# Side-chain edits in a nanobody modeled against a HYD1 ADP-ribosyltransferase

Target, a HYD1 signature containing ADP-ribosyltransferase family protein from Gammaproteobacteria: MRVRHYTNRKGSNGIEESRKIIARDNNRIYVESASKKPLSPVEAEGKYQLKPGKSKDYVEFDVSESKTELVENPRYHTDELTIKGDFELDDDCNLKVTRRR

Starting nanobody (VHH): QVQLQESGGGLVQAGGSLRLSCTYSGQTSSINRLGWFRQAPGKERETVATIVAYTGRTQYADAVKGRFTISRDNAKDTVYLEMNSLKPEDTAVYYCASIRVDADGDESYNWGQGTQVTVSS

The two are predicted to dock like this:
């Protein structure tokens, strides 16, 4: 399946430079289906409770559904699609980095 | 975690050359960039040069462009700083570091212990 992760410029550069997405402190990478249009930075920050400036950029890539997990956000009663742990981006992942002004 | 060890510092005359070496080990697959940094007495630590681990792309501080060269030997897990045309202003403790960047853009650094470079006039 194709997924999208919102990040800032340091994150999008780091992902592109390392070909690896390094999970946050909670050992999860938060994604959404890339079949939907990308959210604006304000929309992404509101939906995913991101700090201002943490959703300026996004990356899109392919991942096996078996590596994804829906986890409930008990504060907002929403399900969030995640990848557990760090994710290595090989050539088969079709990585696309989108930097927004 | 990444461990880094610098070597090659010393005393050199102005106009001279010096080559610093840094060996690194540990969780080296998590390294985004490697770099050389320096701190002179009473000043903040500043970037000298960086190299992207995956692509080998380099960046230099303006003060060292054309004089310093960063390079990497992947087979030896070693990063180098070749310093030419040294000036007294280059006098500092030089640090090697690895830079890790997570999915949200939070940076973390692993530092070596530093090596003193002293350029006499």
């Amino acid at each position: 399946m194709r997924v999208r992760h919102y990040t800032n410029r340091k994150g999008s550069n780091g992902i592109e430079e390392s070909r690896k997405i390094i999970a946050r402190d909670n050992n999860r990478i938060y994604v959404e289906s890339a079949s939907k249009k990308p959210l604006s930075p304000v929309e992404a920050e509101g939906k995913y409770q991101l700090k201002p400036g943490k959703s300026k950029d996004y990356v899109e890539f392919d991942v096996s559904e078996s590596k994804t997990e829906l986890v409930e956000n008990p504060r907002y009663h929403t399900d969030e699609l995640t990848i557990k742990g760090d994710f290595e981006l090989d050539d088969d992942c079709n990585l696309k980095v989108t930097r927004r002004r | 975690q990444v461990q880094l060890q610098e070597s090659g510092g010393g005393l050199v005359q102005a106009g001279g050359s010096l080559r610093l070496s840094c060996t690194y080990s540990g969780q080296t697959s998590s390294i985004n960039r490697l770099g050389w940094f320096r701190q002179a007495p009473g000043k903040e630590r500043e970037t000298v040069a960086t190299i992207v681990a995956y692509t080998g792309r380099t960046q230099y501080a303006d003060a060292v462009k054309g004089r310093f060269t960063i390079s990497r030997d992947n087979a030896k897990d070693t990063v180098y700083l070749e310093m030419n045309s040294l000036k007294p202003e280059d006098t500092a403790v030089y640090y090697c570091a690895s830079i890790r960047v997570d999915a949200d853009g939070d940076e973390s650094y692993n530092w070596g212990q530093g090596t003193q470079v002293t350029v006499s006039s």

The target site comprises a helical stretch from K10 to S18, a strand from H5 to T7, and loops bearing N8, R19 to R24, L50, K51 and D86. The binder's CDR1 and CDR2 begin beside the helix, while CDR3 reaches the strand and loops. Numbering is sequential along each chain and follows no antibody scheme.

All structures and binding outcomes here are computational estimates, and none has been measured. Each variant is built on and compared with the template, the best design up to that point.

## R33S, R100D and G105L

Binder R33 forms a salt bridge with target E17, R100 lies against target I22, and G105 grazes target T7, N8, K10 and G11. With R33S, R100D and G105L, predicted binding drops sharply. No reliable pose emerges. The lost salt bridge, the reversed charge or bulk in place of glycine could each be responsible.

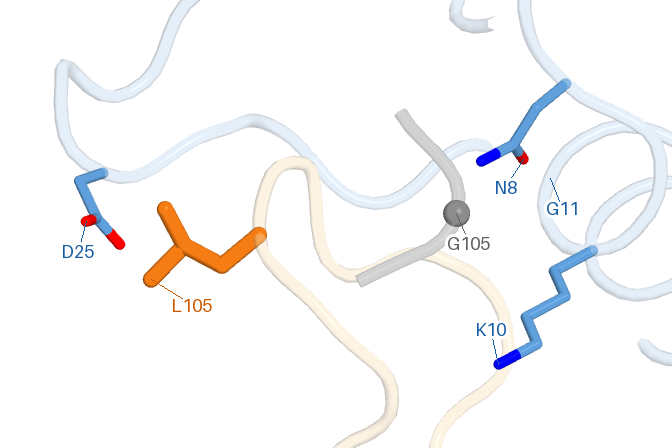
G105L, overlaid on the template's pose near target N8, K10 and G11, with the old side chain gray, the new one orange and target residues blue. Dashes in these pictures mark polar contacts in a single prediction; the text counts only contacts that most of the models share.

## R33K and Y54I

R33K alters the binder's salt bridge to target E17, and Y54I replaces a ring resting on target E17, S18 and R19. Modeled together, they appear to impair binding. The complex cannot be placed with confidence. Lysine keeps the charge, so the cost may lie in losing arginine's geometry or tyrosine's flat face.

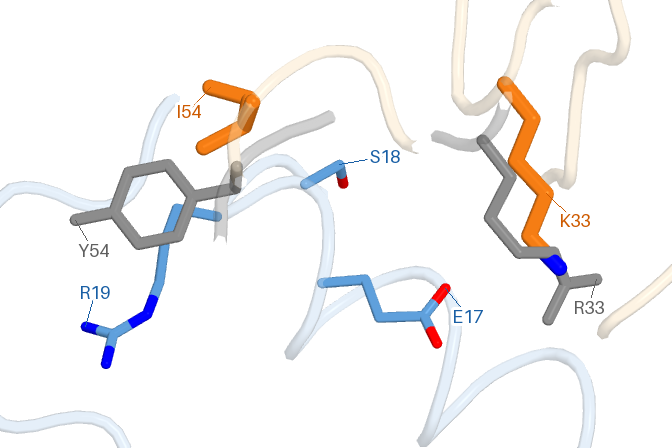
Y54I and R33K beside target E17, S18 and R19.

## N32S and A103D

Binder N32 hydrogen-bonds to target S18 and the G14 backbone. Binder A103 touches target H5, and its backbone hydrogen-bonds to H5, T7 and I22. Carrying N32S and A103D, the binder is predicted to bind worse than the template. Its pose is uncertain. Serine may fall short of the helix, or aspartate may bring charge into a partly buried spot.

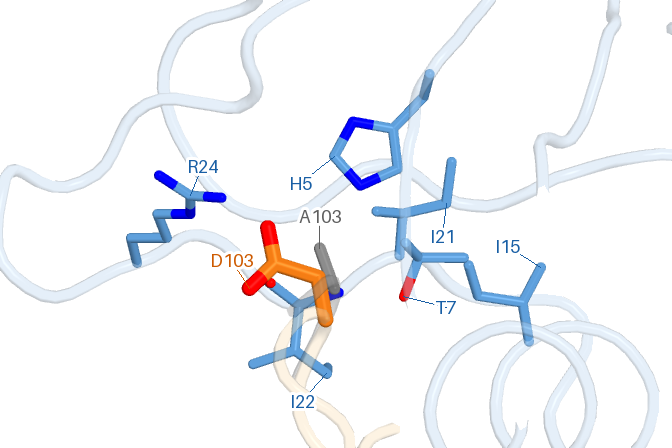
A103D among target H5, T7, I22 and R24.

## D102Y and G105T

Binder D102 rests on target I22, while G105 skims the start of the target helix. With D102Y and G105T, computed binding falls steeply. No dependable pose results. Glycine permits backbone angles that threonine disfavors, so CDR3 may be distorted, although the tyrosine could also contribute.

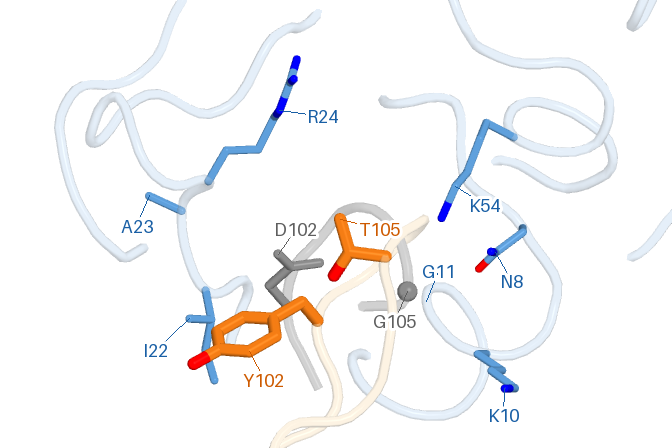
D102Y and G105T, overlaid on the template's pose near target N8, K10, I22 and R24.

## S30R and T55L

Binder S30 only brushes target I22, and T55 has no lasting contact. Modeling S30R with T55L suggests greatly enhanced binding, and this variant becomes the template.

R30 lies along target I22, hydrogen-bonds to the A23 backbone and forms a salt bridge with D86. Arginine suits this spot because its nonpolar stem can cover isoleucine while its charged tip reaches the acid. L55 just grazes target E17, so R30 seems the likelier source of the gain, though neither edit is tested alone.

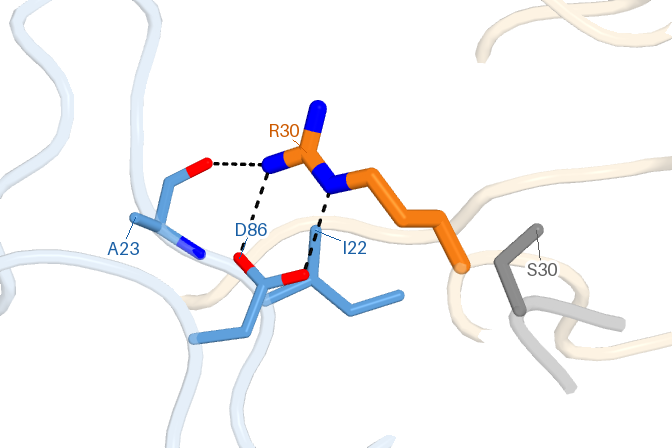
S30R with target I22, A23 and D86.

## D102L and A103L

Binder D102 and A103 both meet target I22, the latter through its backbone. Carrying D102L and A103L, the binder is expected to bind far worse than the template. The model settles on no clear pose. Two leucines may disturb the fit of CDR3 against the target strand.

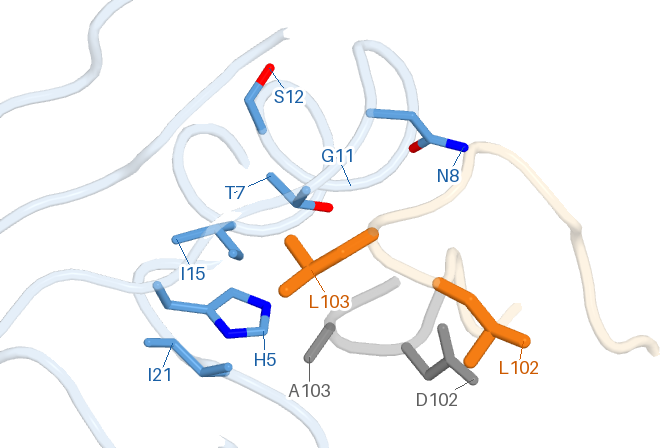
A103L and D102L, overlaid on the template's pose near target H5, T7, I15 and I21.

## A103Y and D104G

Binder A103 sits against target H5. D104 packs and pairs its charge with target R24, and its backbone hydrogen-bonds to target N8 and K54. With A103Y and D104G, predicted binding goes down markedly.

Y103 keeps the backbone bonds and spreads over target H5, I22, A23, R24 and I29, whereas G104 retains only the bond to N8. Binder D102 now touches R24, and D106 trades target K54 for K51. A ring can therefore fit at 103, but its contacts may not repay the side chain lost, and flexibility added, at 104.

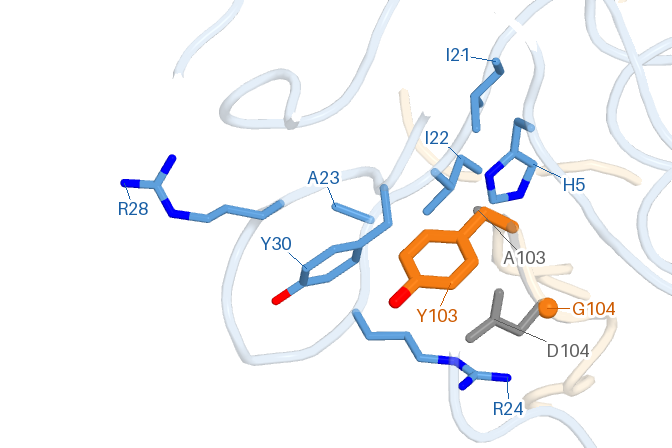
A103Y and D104G near target H5, I22, A23 and R24.

## Y54H and A103N

Binder Y54 covers target E17 to R19, and A103 bonds to the target strand. Y54H and A103N, modeled together, appear to impair binding severely. No trustworthy pose is found. Histidine offers a smaller ring, and asparagine brings an amide that may lack partners.

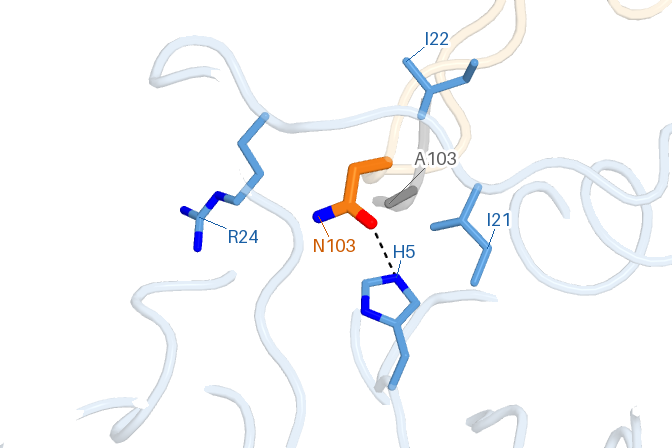
A103N near target H5, I21, I22 and R24.

## Y54W and V101I

Binder Y54 lies across target E17, S18 and R19, while V101 lightly meets target K10, G14 and I22. Carrying Y54W and V101I, the binder is predicted to bind about like the template, which is retained. W54 keeps S18 and R19 but leaves E17, and I101 settles on G14. Both edits preserve side-chain character, and small gains and losses may cancel.

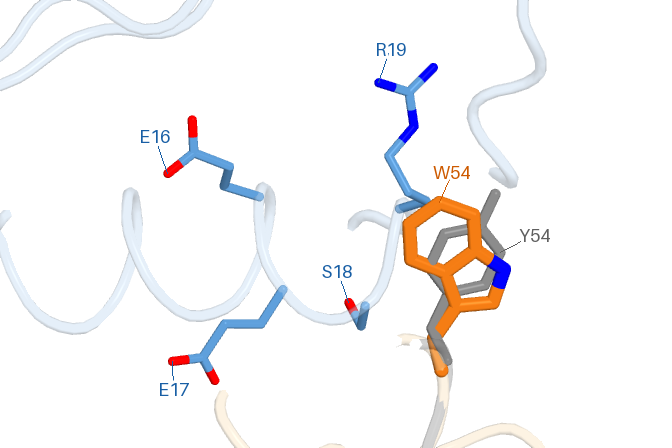
Y54W beside target E17, S18 and R19.

## N32Y and I99L

Binder N32 hydrogen-bonds to target G14 and S18, and I99 makes no stable contact. With N32Y and I99L, predicted binding goes up, and both edits enter the template.

Y32 packs against target G14 and E17 and hydrogen-bonds to E17, while L99 stays out of contact. Binder R30 loses its bond to target A23, and V52 eases off E17. Glycine leaves an open patch on a helix, which the ring plausibly covers while its hydroxyl reaches the glutamate.

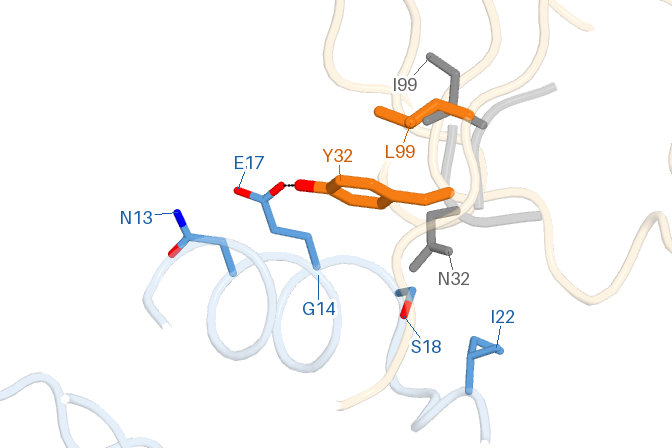
N32Y and I99L with target G14, E17, S18 and I22.

## Y32F and L55N

Binder Y32 packs on the target helix and hydrogen-bonds to E17, against which L55 now also rests. In the model, Y32F with L55N appears to weaken binding.

F32 contacts target G14 and S18 but lacks the hydroxyl, and N55 loses touch with the target. Binder R33 and R57 lose their salt bridges to E17, and Y54 leaves target R19. New hydrogen bonds, from binder Y54 to E17 and D104 to target H5, seem not to make up for these losses.

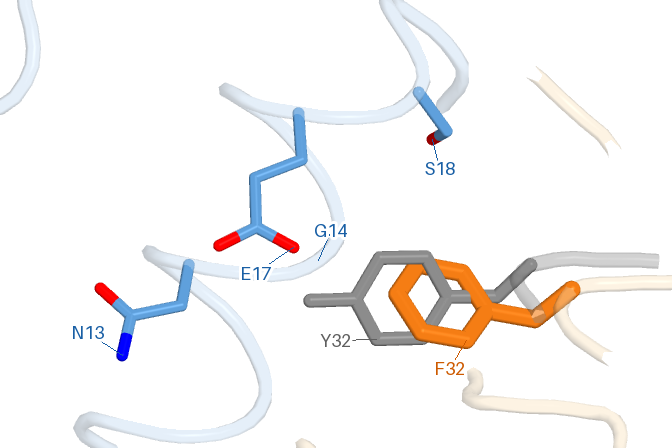
Y32F near target N13, G14, E17 and S18.

## Y32N, Y54G and A103Y

Binder Y32 and Y54 flank target E17, and A103 lies by target H5. Carrying Y32N, Y54G and A103Y, the binder is expected to bind much worse than the template. Its placement is unresolved. Removing both rings probably strips away much of the packing on the helix, and the effect of Y103 cannot be separated.

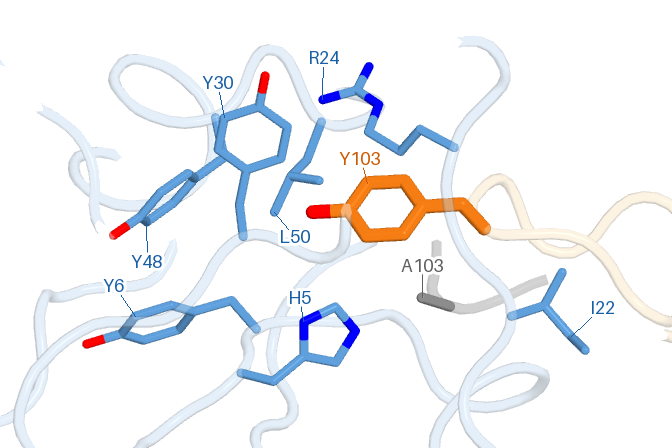
A103Y near target H5, Y6, I22 and R24.

## Y32R, A103L and G105E

Binder Y32 covers target G14, A103 bonds to the target strand, and G105 passes near target K10. With Y32R, A103L and G105E, computed binding declines sharply. No credible pose is obtained. The new charges look complementary to target E17 and K10, but may not offset changes in shape.

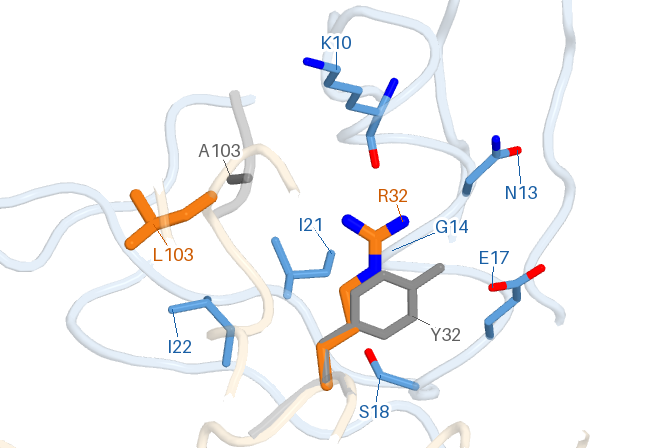
A103L and Y32R, overlaid on the template's pose near target G14, E17, I21 and I22.

## Y32K and G105V

Binder Y32 contacts target G14 and E17, while G105 barely meets the target. The modeled pair Y32K and G105V appears to impair binding greatly. The pose is again undetermined. Every variant replacing G105 has fared very poorly, suggesting a need for glycine's small size or flexibility, though other edits always accompany the change.

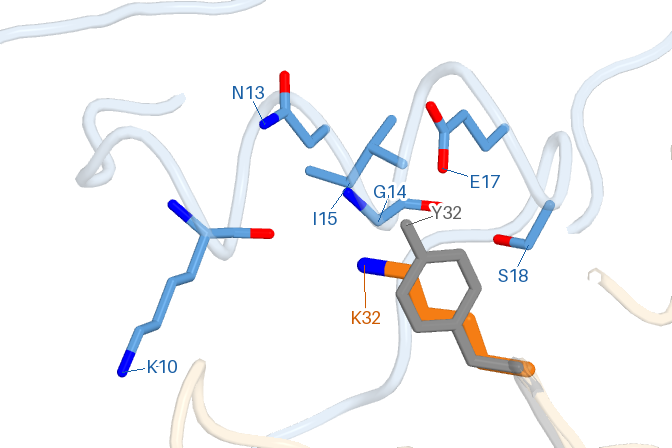
Y32K, overlaid on the template's pose near target N13, G14, E17 and S18.

## Y32N, L55K and D102L

Binder Y32 and L55 lie on target E17, and D102 on target I22. Carrying Y32N, L55K and D102L, the binder is predicted to bind worse than the template.

N32 recovers its original hydrogen bonds, K55 finds no steady partner, and L102 touches target I22 and R24. Binder R30, V52 and V101 regain contacts with target A23, E17 and G14, respectively, while A103 stops packing on H5. Leucine at 102 thus permits a pose, and the decline may stem from losing the ring and leucine around E17.

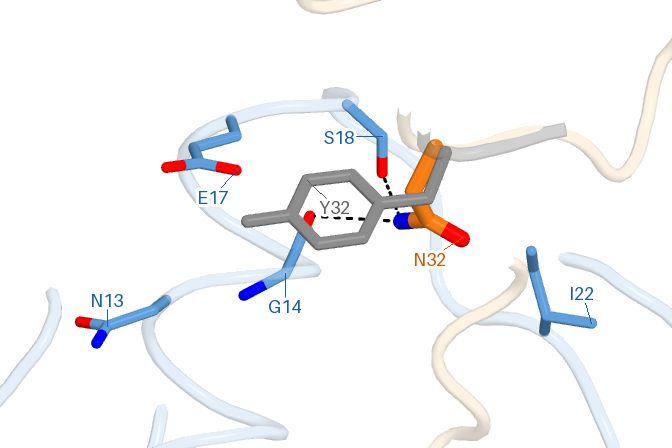
Y32N with target G14, E17, S18 and I22.

## L55F and A103I

Binder L55 leans on target E17, and A103 bonds to target H5, T7 and I22. With L55F and A103I, predicted binding falls a long way. No convincing pose remains. Isoleucine branches close to the backbone and may disturb those bonds, although phenylalanine could also fit poorly.

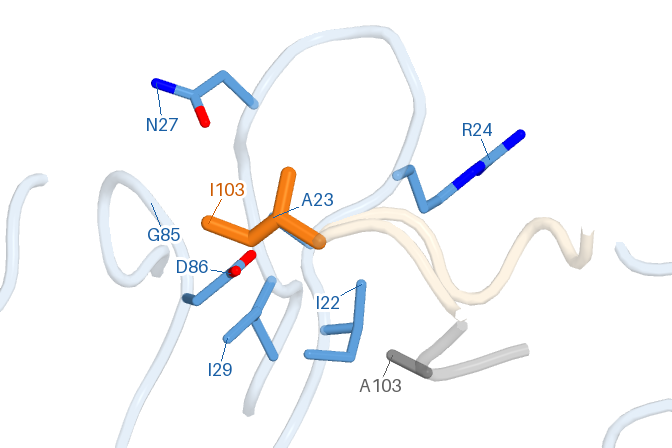
A103I, overlaid on the template's pose near target I22, A23, R24 and I29.

## Y32H and V52W

Binder Y32 hydrogen-bonds to target E17, which V52 scarcely reaches. Modeled together, Y32H and V52W appear to reduce binding drastically. H32 keeps only target G14. W52 packs against and hydrogen-bonds to E17, but binder Y54 loses that residue. The tryptophan may displace better contacts, though the contacts alone do not explain so large a drop.

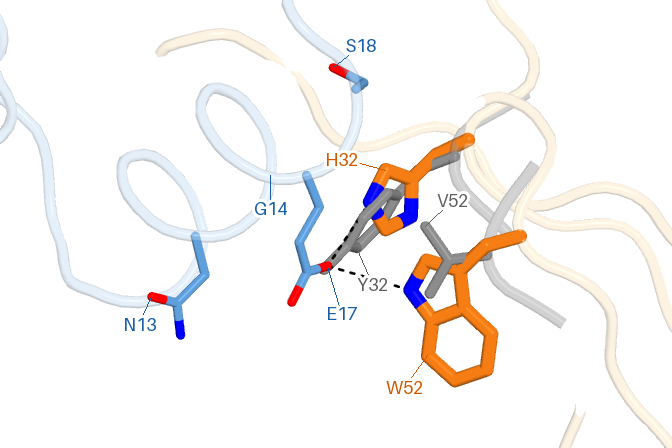
Y32H and V52W near target G14, E17 and S18.

## A53V, D104V and S108T

Binder A53 and S108 have no persistent contacts. D104 packs and forms a salt bridge with target R24, and its backbone bonds to target N8. Carrying A53V, D104V and S108T, the binder is predicted to bind better than the template, and all three edits are kept.

V104 preserves the backbone bond and packs between target R24 and L50, while V53 and T108 remain out of contact. Binder D106 switches from target K54 to K51, and A103 no longer packs on target H5. Nonpolar packing, which glycine could not supply, may outweigh the salt bridge, though the other edits could help indirectly.

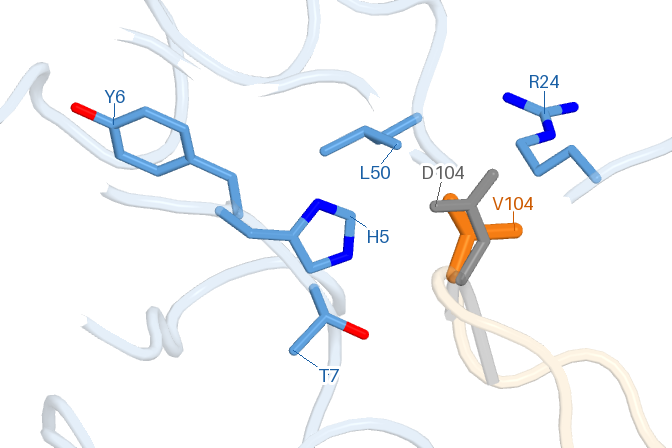
D104V with target H5, T7, R24 and L50.

## What the target wants from a binder

The best design overall carries S30R, N32Y, A53V, T55L, I99L, D104V and S108T. Its modeled interface is confident, and its predicted binding is far better than that of the starting nanobody.

Final sequence: QVQLQESGGGLVQAGGSLRLSCTYSGQTSRIYRLGWFRQAPGKERETVATIVVYLGRTQYADAVKGRFTISRDNAKDTVYLEMNSLKPEDTAVYYCASLRVDAVGDETYNWGQGTQVTVSS

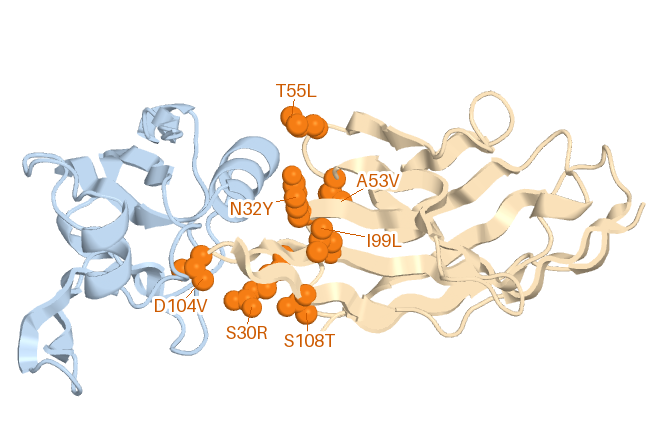
The whole final complex, with the target pale blue, the binder pale orange and side chains that differ from the start as orange spheres.

At the target helix, the predictions favor tyrosine at binder position 32, covering G14 and bonding to E17, and a large aromatic at 54 over S18 and R19. Binder L55 and R57 add packing and charge pairing with E17. At the neighboring loop, they favor arginine at 30, lying on target I22 and reaching D86, with binder R100 and D102 also resting on I22.

In CDR3, the favored arrangement is alanine at 103 with its backbone bonded to target H5, T7 and I22, a compact nonpolar residue at 104 against R24 and L50, and glycine at 105. The acidic D106 and E107 pair with target K51 and K10.

The models discourage replacing binder A103 or G105, removing the rings at 32 and 54, or placing tryptophan at 52. Because every variant combines edits, these preferences remain inferences about individual positions.